Researcher: The target is a helix-turn-helix domain-containing protein from Streptomyces, and the binder is a 74-residue minibinder.

Target sequence: MTIAVEPAAPEYVWTANNALVFTPRGMPPASYPVLIHLLGRQEPGGRCLVTHGTLAAEIGITRSKVTRGLQHLAFARMVWKEGNGSYRLSPLIAGFRTPAEQLHAIGAMDDDDRFDHPDFQERYEHQIEQHEEEKRAKAAERQRRLEPPIDLATRRRT

Starting binder: SEEEEEDEEELMKMMKKSMEYYVPNLYKFIEAQGGDEEELESFMMSFVKAFSNNGFDKDPMLEEFLEILEEYKE

Structure prediction before any mutation:
């Protein structure tokens, strides 16, 4: 199509922000501008097609700060990765064309994906602990695989 | 790591840049739905409240939101 027909509706989206009161304490400072930036870049429904490099350049921070900021937004269940260069804002805070669309998307969420719970701070801290435990488990597994099997020489008692 | 250290000036700059991207889009959305500045201020106050719970000073954040809005409306 060489000449576009005028859009039937605005491309901007409505967002409900009441769930923002469930933002956990202790996120890296970069989590906040990253969140605000994603809210401004989102497609209807909360999908954000953007790379860490583009976010870093647009905000004016390092890529590593963007990565850590996004990681903690994921621990908070406010933003999660859907693929390379594709992030999803939780339906609880994402923009939709109508309030009814947002309510529908919220109703389809798994309970584990919702962050609007009175224990949100404890849940966030638990995600950090789970991540650290997974890191330790992977490091121990990697170390075990890099250790040679007990060879016959090391089985001898001395 | 030095990458996790931020001075106050850099934090304010990155917050402002993100708000300059976000506030116009929010304003256009509210206006297109027949909303008014009271709805916009209510939305912005939710951000201010949430971020003040995390140690950000709410007064500079609200001032920045309002400043960006006024510049955009002109």
């Amino acid at each position: 199509m060489t000449i576009a027909v005028e859009p039937a509706a605005p491309e901007y989206v409505w967002t409900a922000n009441n769930a923002l009161v469930f933002t956990p304490r202790g996120m890296p400072p970069a989590s906040y501008p990253v969140l605000i930036h994603l809210l401004g870049r989102q497609e209807p429904g909360g999908r954000c097609l953007v790379t860490h490099g583009t976010l870093a350049a647009e905000i004016g921070i390092t890529r590593s700060k963007v990565t850590r900021g996004l990681q903690h937004l994921a621990f908070a269940r406010m933003v999660w990765k859907e693929g390379n260069g594709s992030y999803r804002l939780s339906p609880l805070i994402a923009g939709f064309r109508t309030p009814a669309e947002q309510l529908h998307a919220i109703g389809a969420m798994d309970d584990d994906d919702r962050f609007d719970h009175p224990d949100f701070q404890e849940r966030y801290e638990h995600q950090i602990e789970q991540h650290e435990e997974e890191k330790r488990a992977k490091a121990a597994e990697r170390q075990r695989r890099l250790e040679p099997p007990i060879d016959l020489a090391t089985r001898r008692r001395t | 790591s030095e990458e996790e250290e931020e001075d106050e000036e850099e934090l304010m700059k990155m917050m402002k840049k993100s708000m300059e991207y976000y506030v116009p889009n929010l304003y256009k959305f509210i206006e297109a739905q027949g909303g008014d500045e009271e709805e916009l201020e209510s939305f912005m106050m939710s951000f201010v409240k949430a971020f003040s719970n995390n140690g950000f000073d709410k007064d500079p954040m609200l001032e920045e939101f309002l400043e960006i809005l006024e510049e955009y409306k002109e």

How does the binder sit?

Modeller: Every structure and binding change here is a computational prediction, not an observation. The binder's first helix lays Met14, Met15, Ser18, Tyr21 and Tyr22 along the target helix carrying Pro33, Ile36, His37 and Gly40, and its Phe29 reaches the target loop at Tyr12 to Trp14. The second helix contributes Phe43, Phe47 and Phe51, while binder Glu6 forms a salt bridge with target Lys65. Each trial is compared with the template, the best design so far.

Researcher: What happens to affinity when S18T/F43Y/F47V is introduced?

Modeller: Predicted affinity falls. The template's Ser18 hydrogen-bonds to target His37 and the Pro33 backbone, Phe43 lies against target Thr15 to Asn17, and Phe47 covers target Leu20, Ile36 and Leu39. Threonine may crowd a snug site and valine may leave a gap, but the variant has no reliable pose to check.

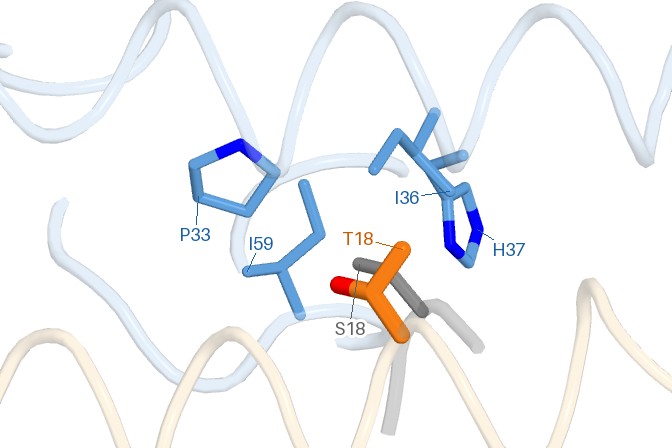
S18T is shown with the old side chain in gray, the new in orange, and target Pro33, Ile36, His37 and Ile59 in blue. Each close-up shows one of several predicted models, with close polar atoms joined by dashes; some don't hold up in repeat predictions, and the text doesn't count them.

Researcher: What consequence does E6D/N53Q have for binding?

Modeller: Essentially none is predicted, so the template stays. The shorter Asp6 loses the salt bridge to target Lys65, and Gln53 only grazes target Val21, Thr23 and Arg25. That salt bridge appears dispensable.

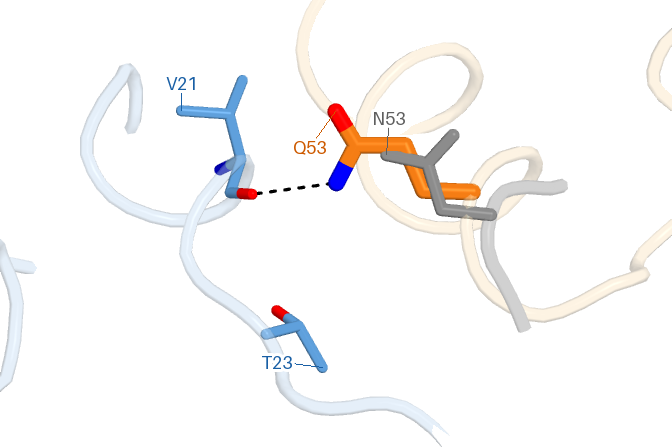
N53Q is shown near target Val21 and Thr23.

Researcher: Does E5V/M14Y/K17F show enhanced affinity over the template?

Modeller: No, computed affinity is diminished, and the placement becomes uncertain. In the template, Glu5 has no steady contact, Lys17 skims the target, and Met14 fits against target Pro33 and Ile61. Two rigid rings may fit poorly where flexible chains sat.

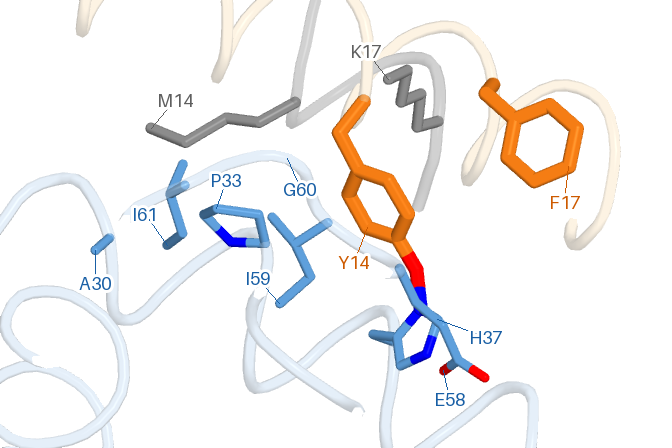
M14Y and K17F are shown with target Pro33, His37 and Glu58 to Ile61.

Researcher: Does E4Y/F51Y retain, exceed or fall short of the template's binding?

Modeller: It retains the predicted binding and is not adopted. Binder position 4 stays clear of the target. Tyr51 keeps target Tyr32 but loses Ile36, and binder Phe47 slips off target Leu39, apparently at little cost.

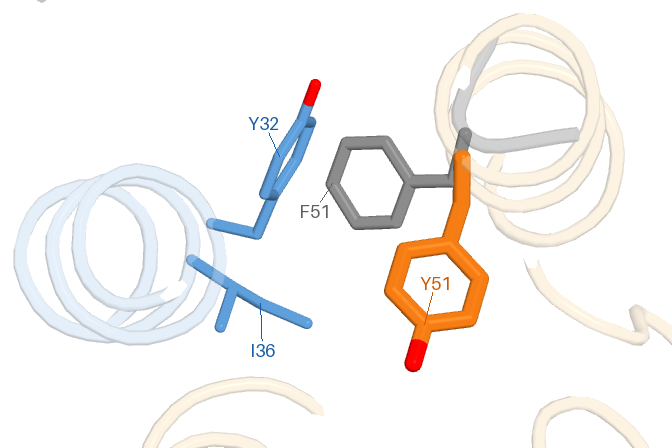
F51Y is shown beside target Tyr32 and Ile36.

Researcher: Where does Y21H/K28M stand relative to the template?

Modeller: Behind it in predicted binding. Binder Tyr21 rests on target His37, Gly40 and Arg41, whereas Lys28 has no lasting contact. Histidine offers less nonpolar surface and methionine removes a surface charge, but without a dependable pose the cause stays open.

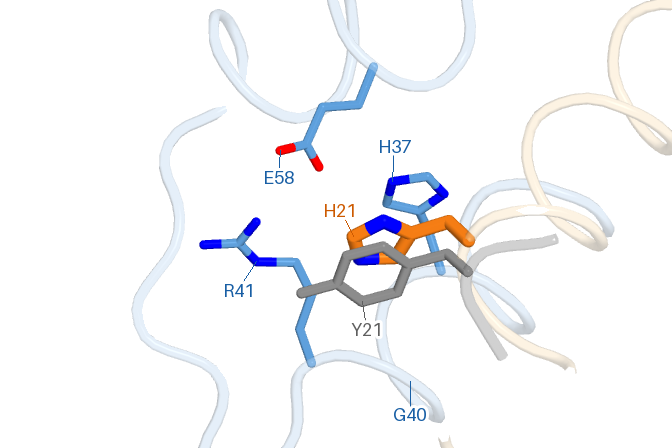
Y21H is shown with target His37, Gly40, Arg41 and Glu58.

Researcher: Should F29Q/F43Q be considered a gain-of-binding variant?

Modeller: Yes, it is predicted to gain binding and becomes the template. Both phenylalanines lay against the target's early loop. Now Gln29 hydrogen-bonds to the backbone of target Tyr12, and Gln43 to Asn17 and the Trp14 backbone. Binder Tyr22 and Gln33 also gain hydrogen bonds, though Phe47 leaves target Leu20 and Leu39. Exposed loop backbone plausibly suits amides better than rings.

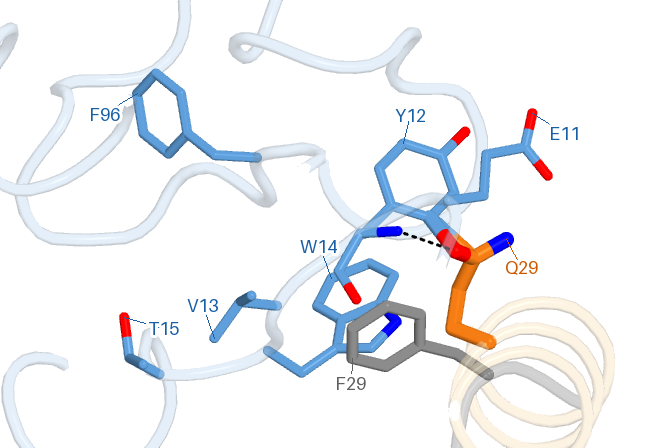
F29Q is shown along target Glu11 to Thr15.

Researcher: What happens to affinity with Y22D/F47N?

Modeller: Predicted affinity falls sharply, and no convincing pose emerges. Binder Tyr22 covered target Ile36, Leu39 and Gly40 and hydrogen-bonded to Asn17, while Phe47 also touched Ile36. Small polar groups, one of them charged, probably cannot cover this hydrophobic patch.

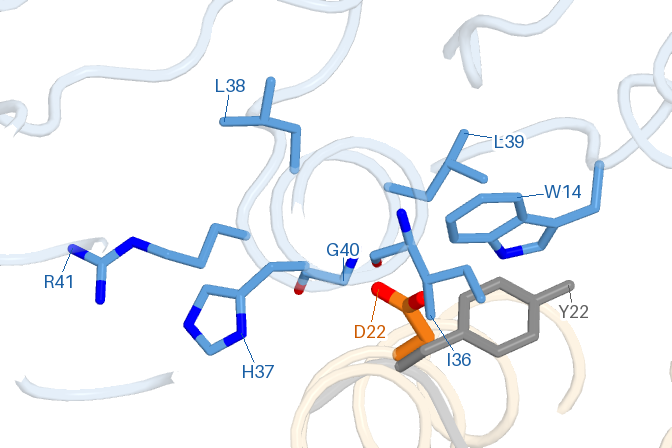
Y22D, laid onto the template's pose, is shown with target Trp14 and Ile36 to Arg41.

Researcher: What does E3F/N25D do to binding?

Modeller: Modelled binding becomes weaker. Phe3 finds target Pro29, but Asp25 loses the hydrogen bond Asn25 made to the backbone of target Gly40, and bonds to the target's early loop rearrange. Unlike asparagine, charged aspartate cannot donate a side-chain hydrogen bond, which may explain the loss.

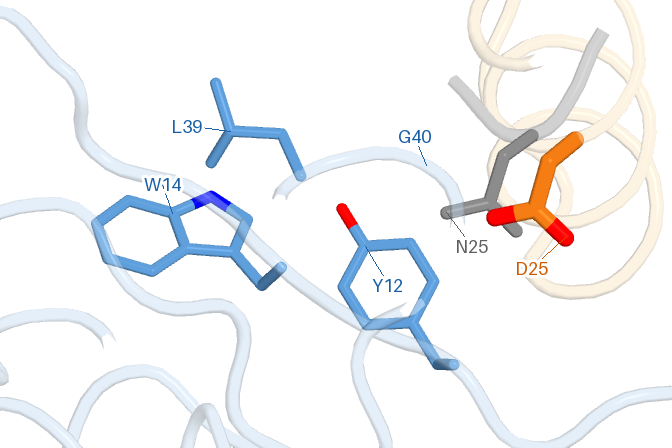
N25D is shown with target Tyr12, Trp14, Leu39 and Gly40.

Researcher: Does E3D/Q33A enhance affinity?

Modeller: Yes, predicted affinity is enhanced, and this is the new template. Neither acid at binder position 3 holds a contact. Gln33 touched target Pro10 and hydrogen-bonded to the Tyr12 backbone, whereas Ala33 just brushes Tyr12 and Val13. The contacts do not explain the gain, though alanine generally stabilizes helices.

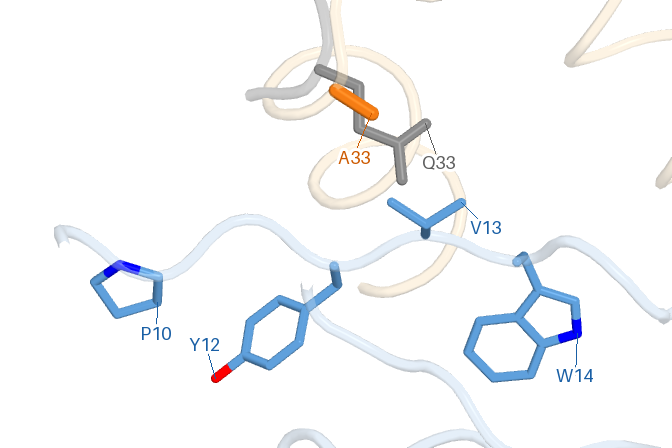
Q33A is shown with target Pro10, Tyr12, Val13 and Trp14.

Researcher: Does Q43M/F47Y retain, exceed or fall short of the template's binding?

Modeller: It falls far short in the prediction. Met43 touches target Trp14 but cannot make glutamine's hydrogen bond to its backbone. Tyr47 trades target Ile36 for Leu20 and Leu39, perhaps placing a hydroxyl in greasy surroundings. Either mutation could be responsible.

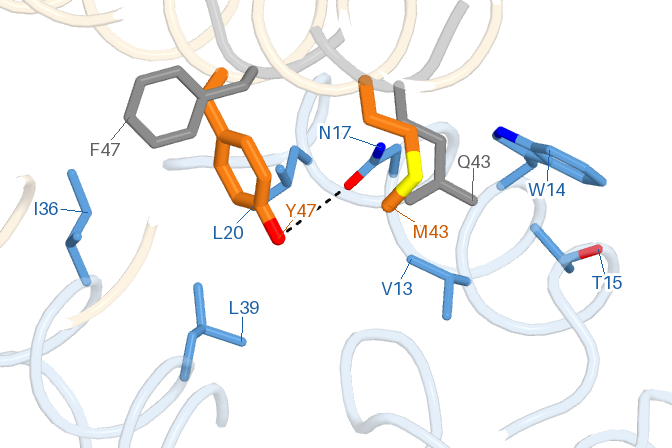
Q43M and F47Y are shown with target Trp14, Asn17, Leu20, Ile36 and Leu39.

Researcher: Where does K17R/F51L/N54A stand?

Modeller: Ahead in predicted binding, so all three mutations carry forward. Arg17 keeps lysine's contact with target Ile59 and adds a hydrogen bond to its backbone, a job suited to the guanidinium group. Leu51 keeps target Ile36 but leaves Tyr32. Ala54 rests on Tyr32, giving up asparagine's hydrogen bonds to target Thr23, Arg25 and Tyr32. The individual contributions cannot be separated.

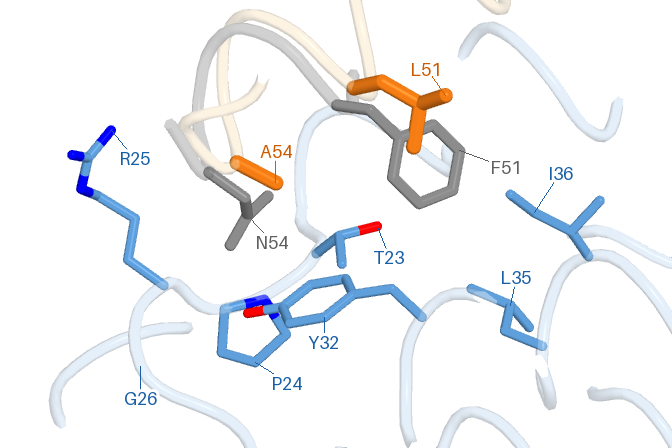
N54A and F51L are shown with target Thr23 to Gly26, Tyr32 and Ile36.

Researcher: Is E6M/L11T a gain-of-binding variant?

Modeller: Yes, the computed gain is large, and it becomes the template. Glu6 had no steady partner by this stage, but Met6 nestles against target Pro29, Ala30 and Lys65. The smaller Thr11 keeps target Pro29 and releases Pro33. Binder Glu4 and Glu5 also engage, although Gln43 loses a hydrogen bond to target Asn17. A hydrophobic anchor, with room made beside it, may settle the binder's opening loop.

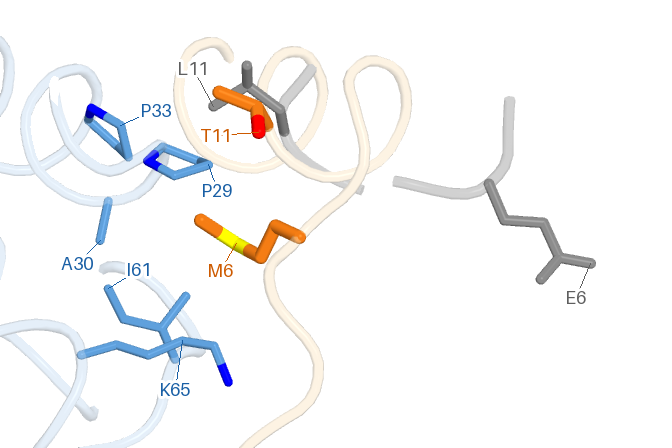
E6M and L11T are shown with target Pro29, Ala30, Pro33, Ile61 and Lys65, the old binder laid onto the new pose.

Researcher: What happens to affinity with E2D/Y21V/N53G?

Modeller: Predicted affinity holds steady, and the template stays. Asp2 drops the hydrogen bond to target Ser64. Val21 keeps target His37, exchanging Glu58 for Gly40 and Arg41. Gly53 preserves a backbone hydrogen bond to target Arg25, which needs no side chain.

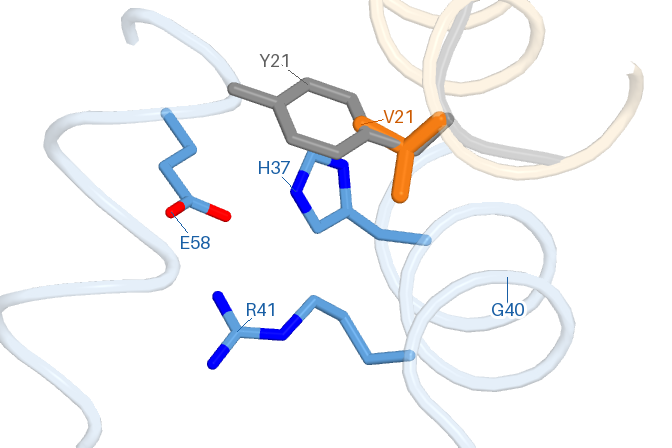
Y21V is shown with target His37, Gly40, Arg41 and Glu58.

Researcher: What consequence does Y22L/A32V/E39D have?

Modeller: Binding is predicted to become much weaker. Leu22 touches the same target residues as tyrosine: Ile36, Leu39 and Gly40. Val32 loses alanine's contact with target Tyr12, which the previously peripheral position 39 picks up, and binder Ala33 leaves target Val13. Leucine may fill its site less well, or valine may disturb the helix, but the contacts hardly explain so large a drop.

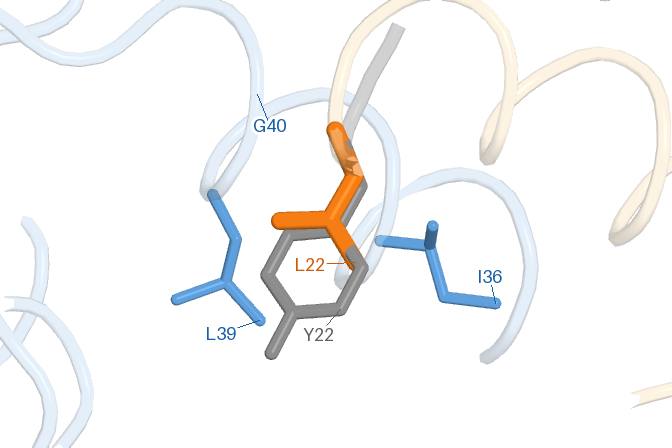
Y22L is shown against target Ile36, Leu39 and Gly40.

Researcher: Does E2M/E5D/Q43L show enhanced affinity?

Modeller: No, modelled affinity is greatly diminished. Met2 loses the hydrogen bond to target Ser64, and Asp5 leaves target Pro29. Leu43 actually touches more than Gln43 did, spanning target Thr15 to Asn17. A greasy group may suit that loop poorly, or the binder's opening loop may have loosened.

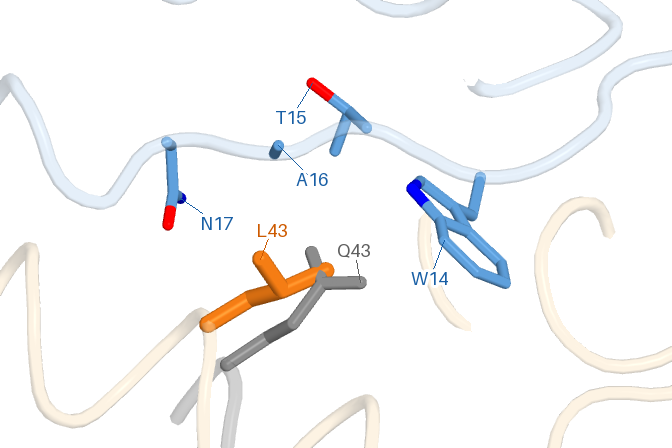
Q43L is shown along target Trp14 to Asn17.

Researcher: Does Q29I/A33T/A54E retain, exceed or fall short of the template's binding?

Modeller: It falls well short in the prediction, with no trustworthy pose. The template's Gln29 lies on target Trp14, Ala33 on Val13, and Ala54 close to the Thr23 to Arg25 loop. Branched side chains may strain the first helix, and glutamate may crowd that loop.

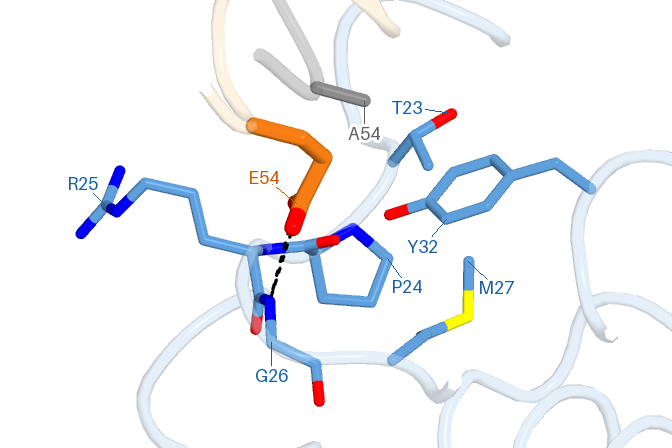
A54E is shown with target Thr23 to Met27 and Tyr32.

Researcher: Where does Y21V/S46N stand?

Modeller: Level with the template in predicted binding, so it is not kept. Val21 again meets target His37, Gly40 and Arg41. Asn46 hydrogen-bonds to target Asn18, which serine only grazed, without evident benefit, perhaps because water serves as well there.

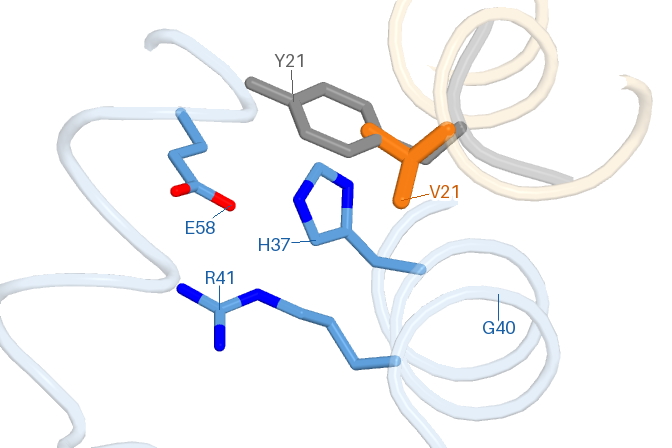
Y21V is shown among target His37, Gly40, Arg41 and Glu58.

Researcher: Which design comes out best overall?

Modeller: The one carrying E3D/E6M/L11T/K17R/F29Q/Q33A/F43Q/F51L/N54A. Its predicted binding is far better than the starting design's, and its interface is modelled with confidence.

Final binder: SEDEEMDEEETMKMMKRSMEYYVPNLYKQIEAAGGDEEELESQMMSFVKALSNAGFDKDPMLEEFLEILEEYKE

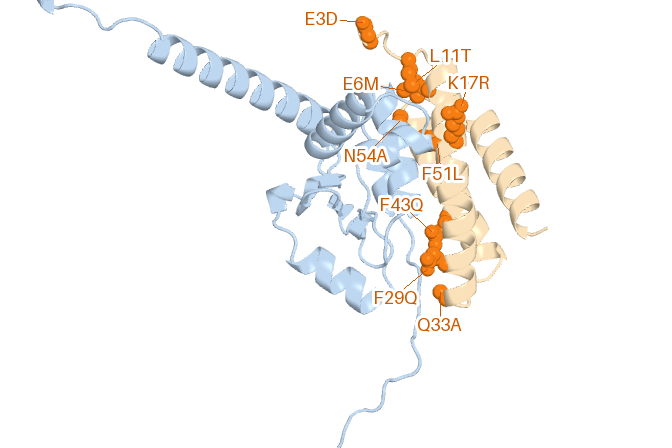
The final complex is shown with the target in pale blue, the binder in pale orange, and side chains that differ from the start as orange spheres.

Researcher: What does this target want from a binder?

Modeller: The predictions favor hydrophobic cover for the target helix around Pro33, Ile36 and Leu39, supplied by binder Met14, Met15, Tyr22 and Phe47. Around that core they favor hydrogen-bond donors: a small Ser18 for target Pro33 and His37, Asn25 for Gly40, and Arg17 for Ile59. Binder Met6, paired with a small Thr11, extends the interface over target Pro29, Ala30 and Lys65. Along the target's early loop, they favor glutamines at binder positions 29 and 43 and alanines at 32 and 33. Binder positions 21 and 53 tolerate some variation.

They disfavor replacing binder Tyr22 or Phe47, putting rings at 14 and 17, acids at 25 or 54, or hydrophobic residues in place of the two glutamines. Because mutations always came in groups, these preferences are inferences, and extra contacts alone do not ensure better predicted binding.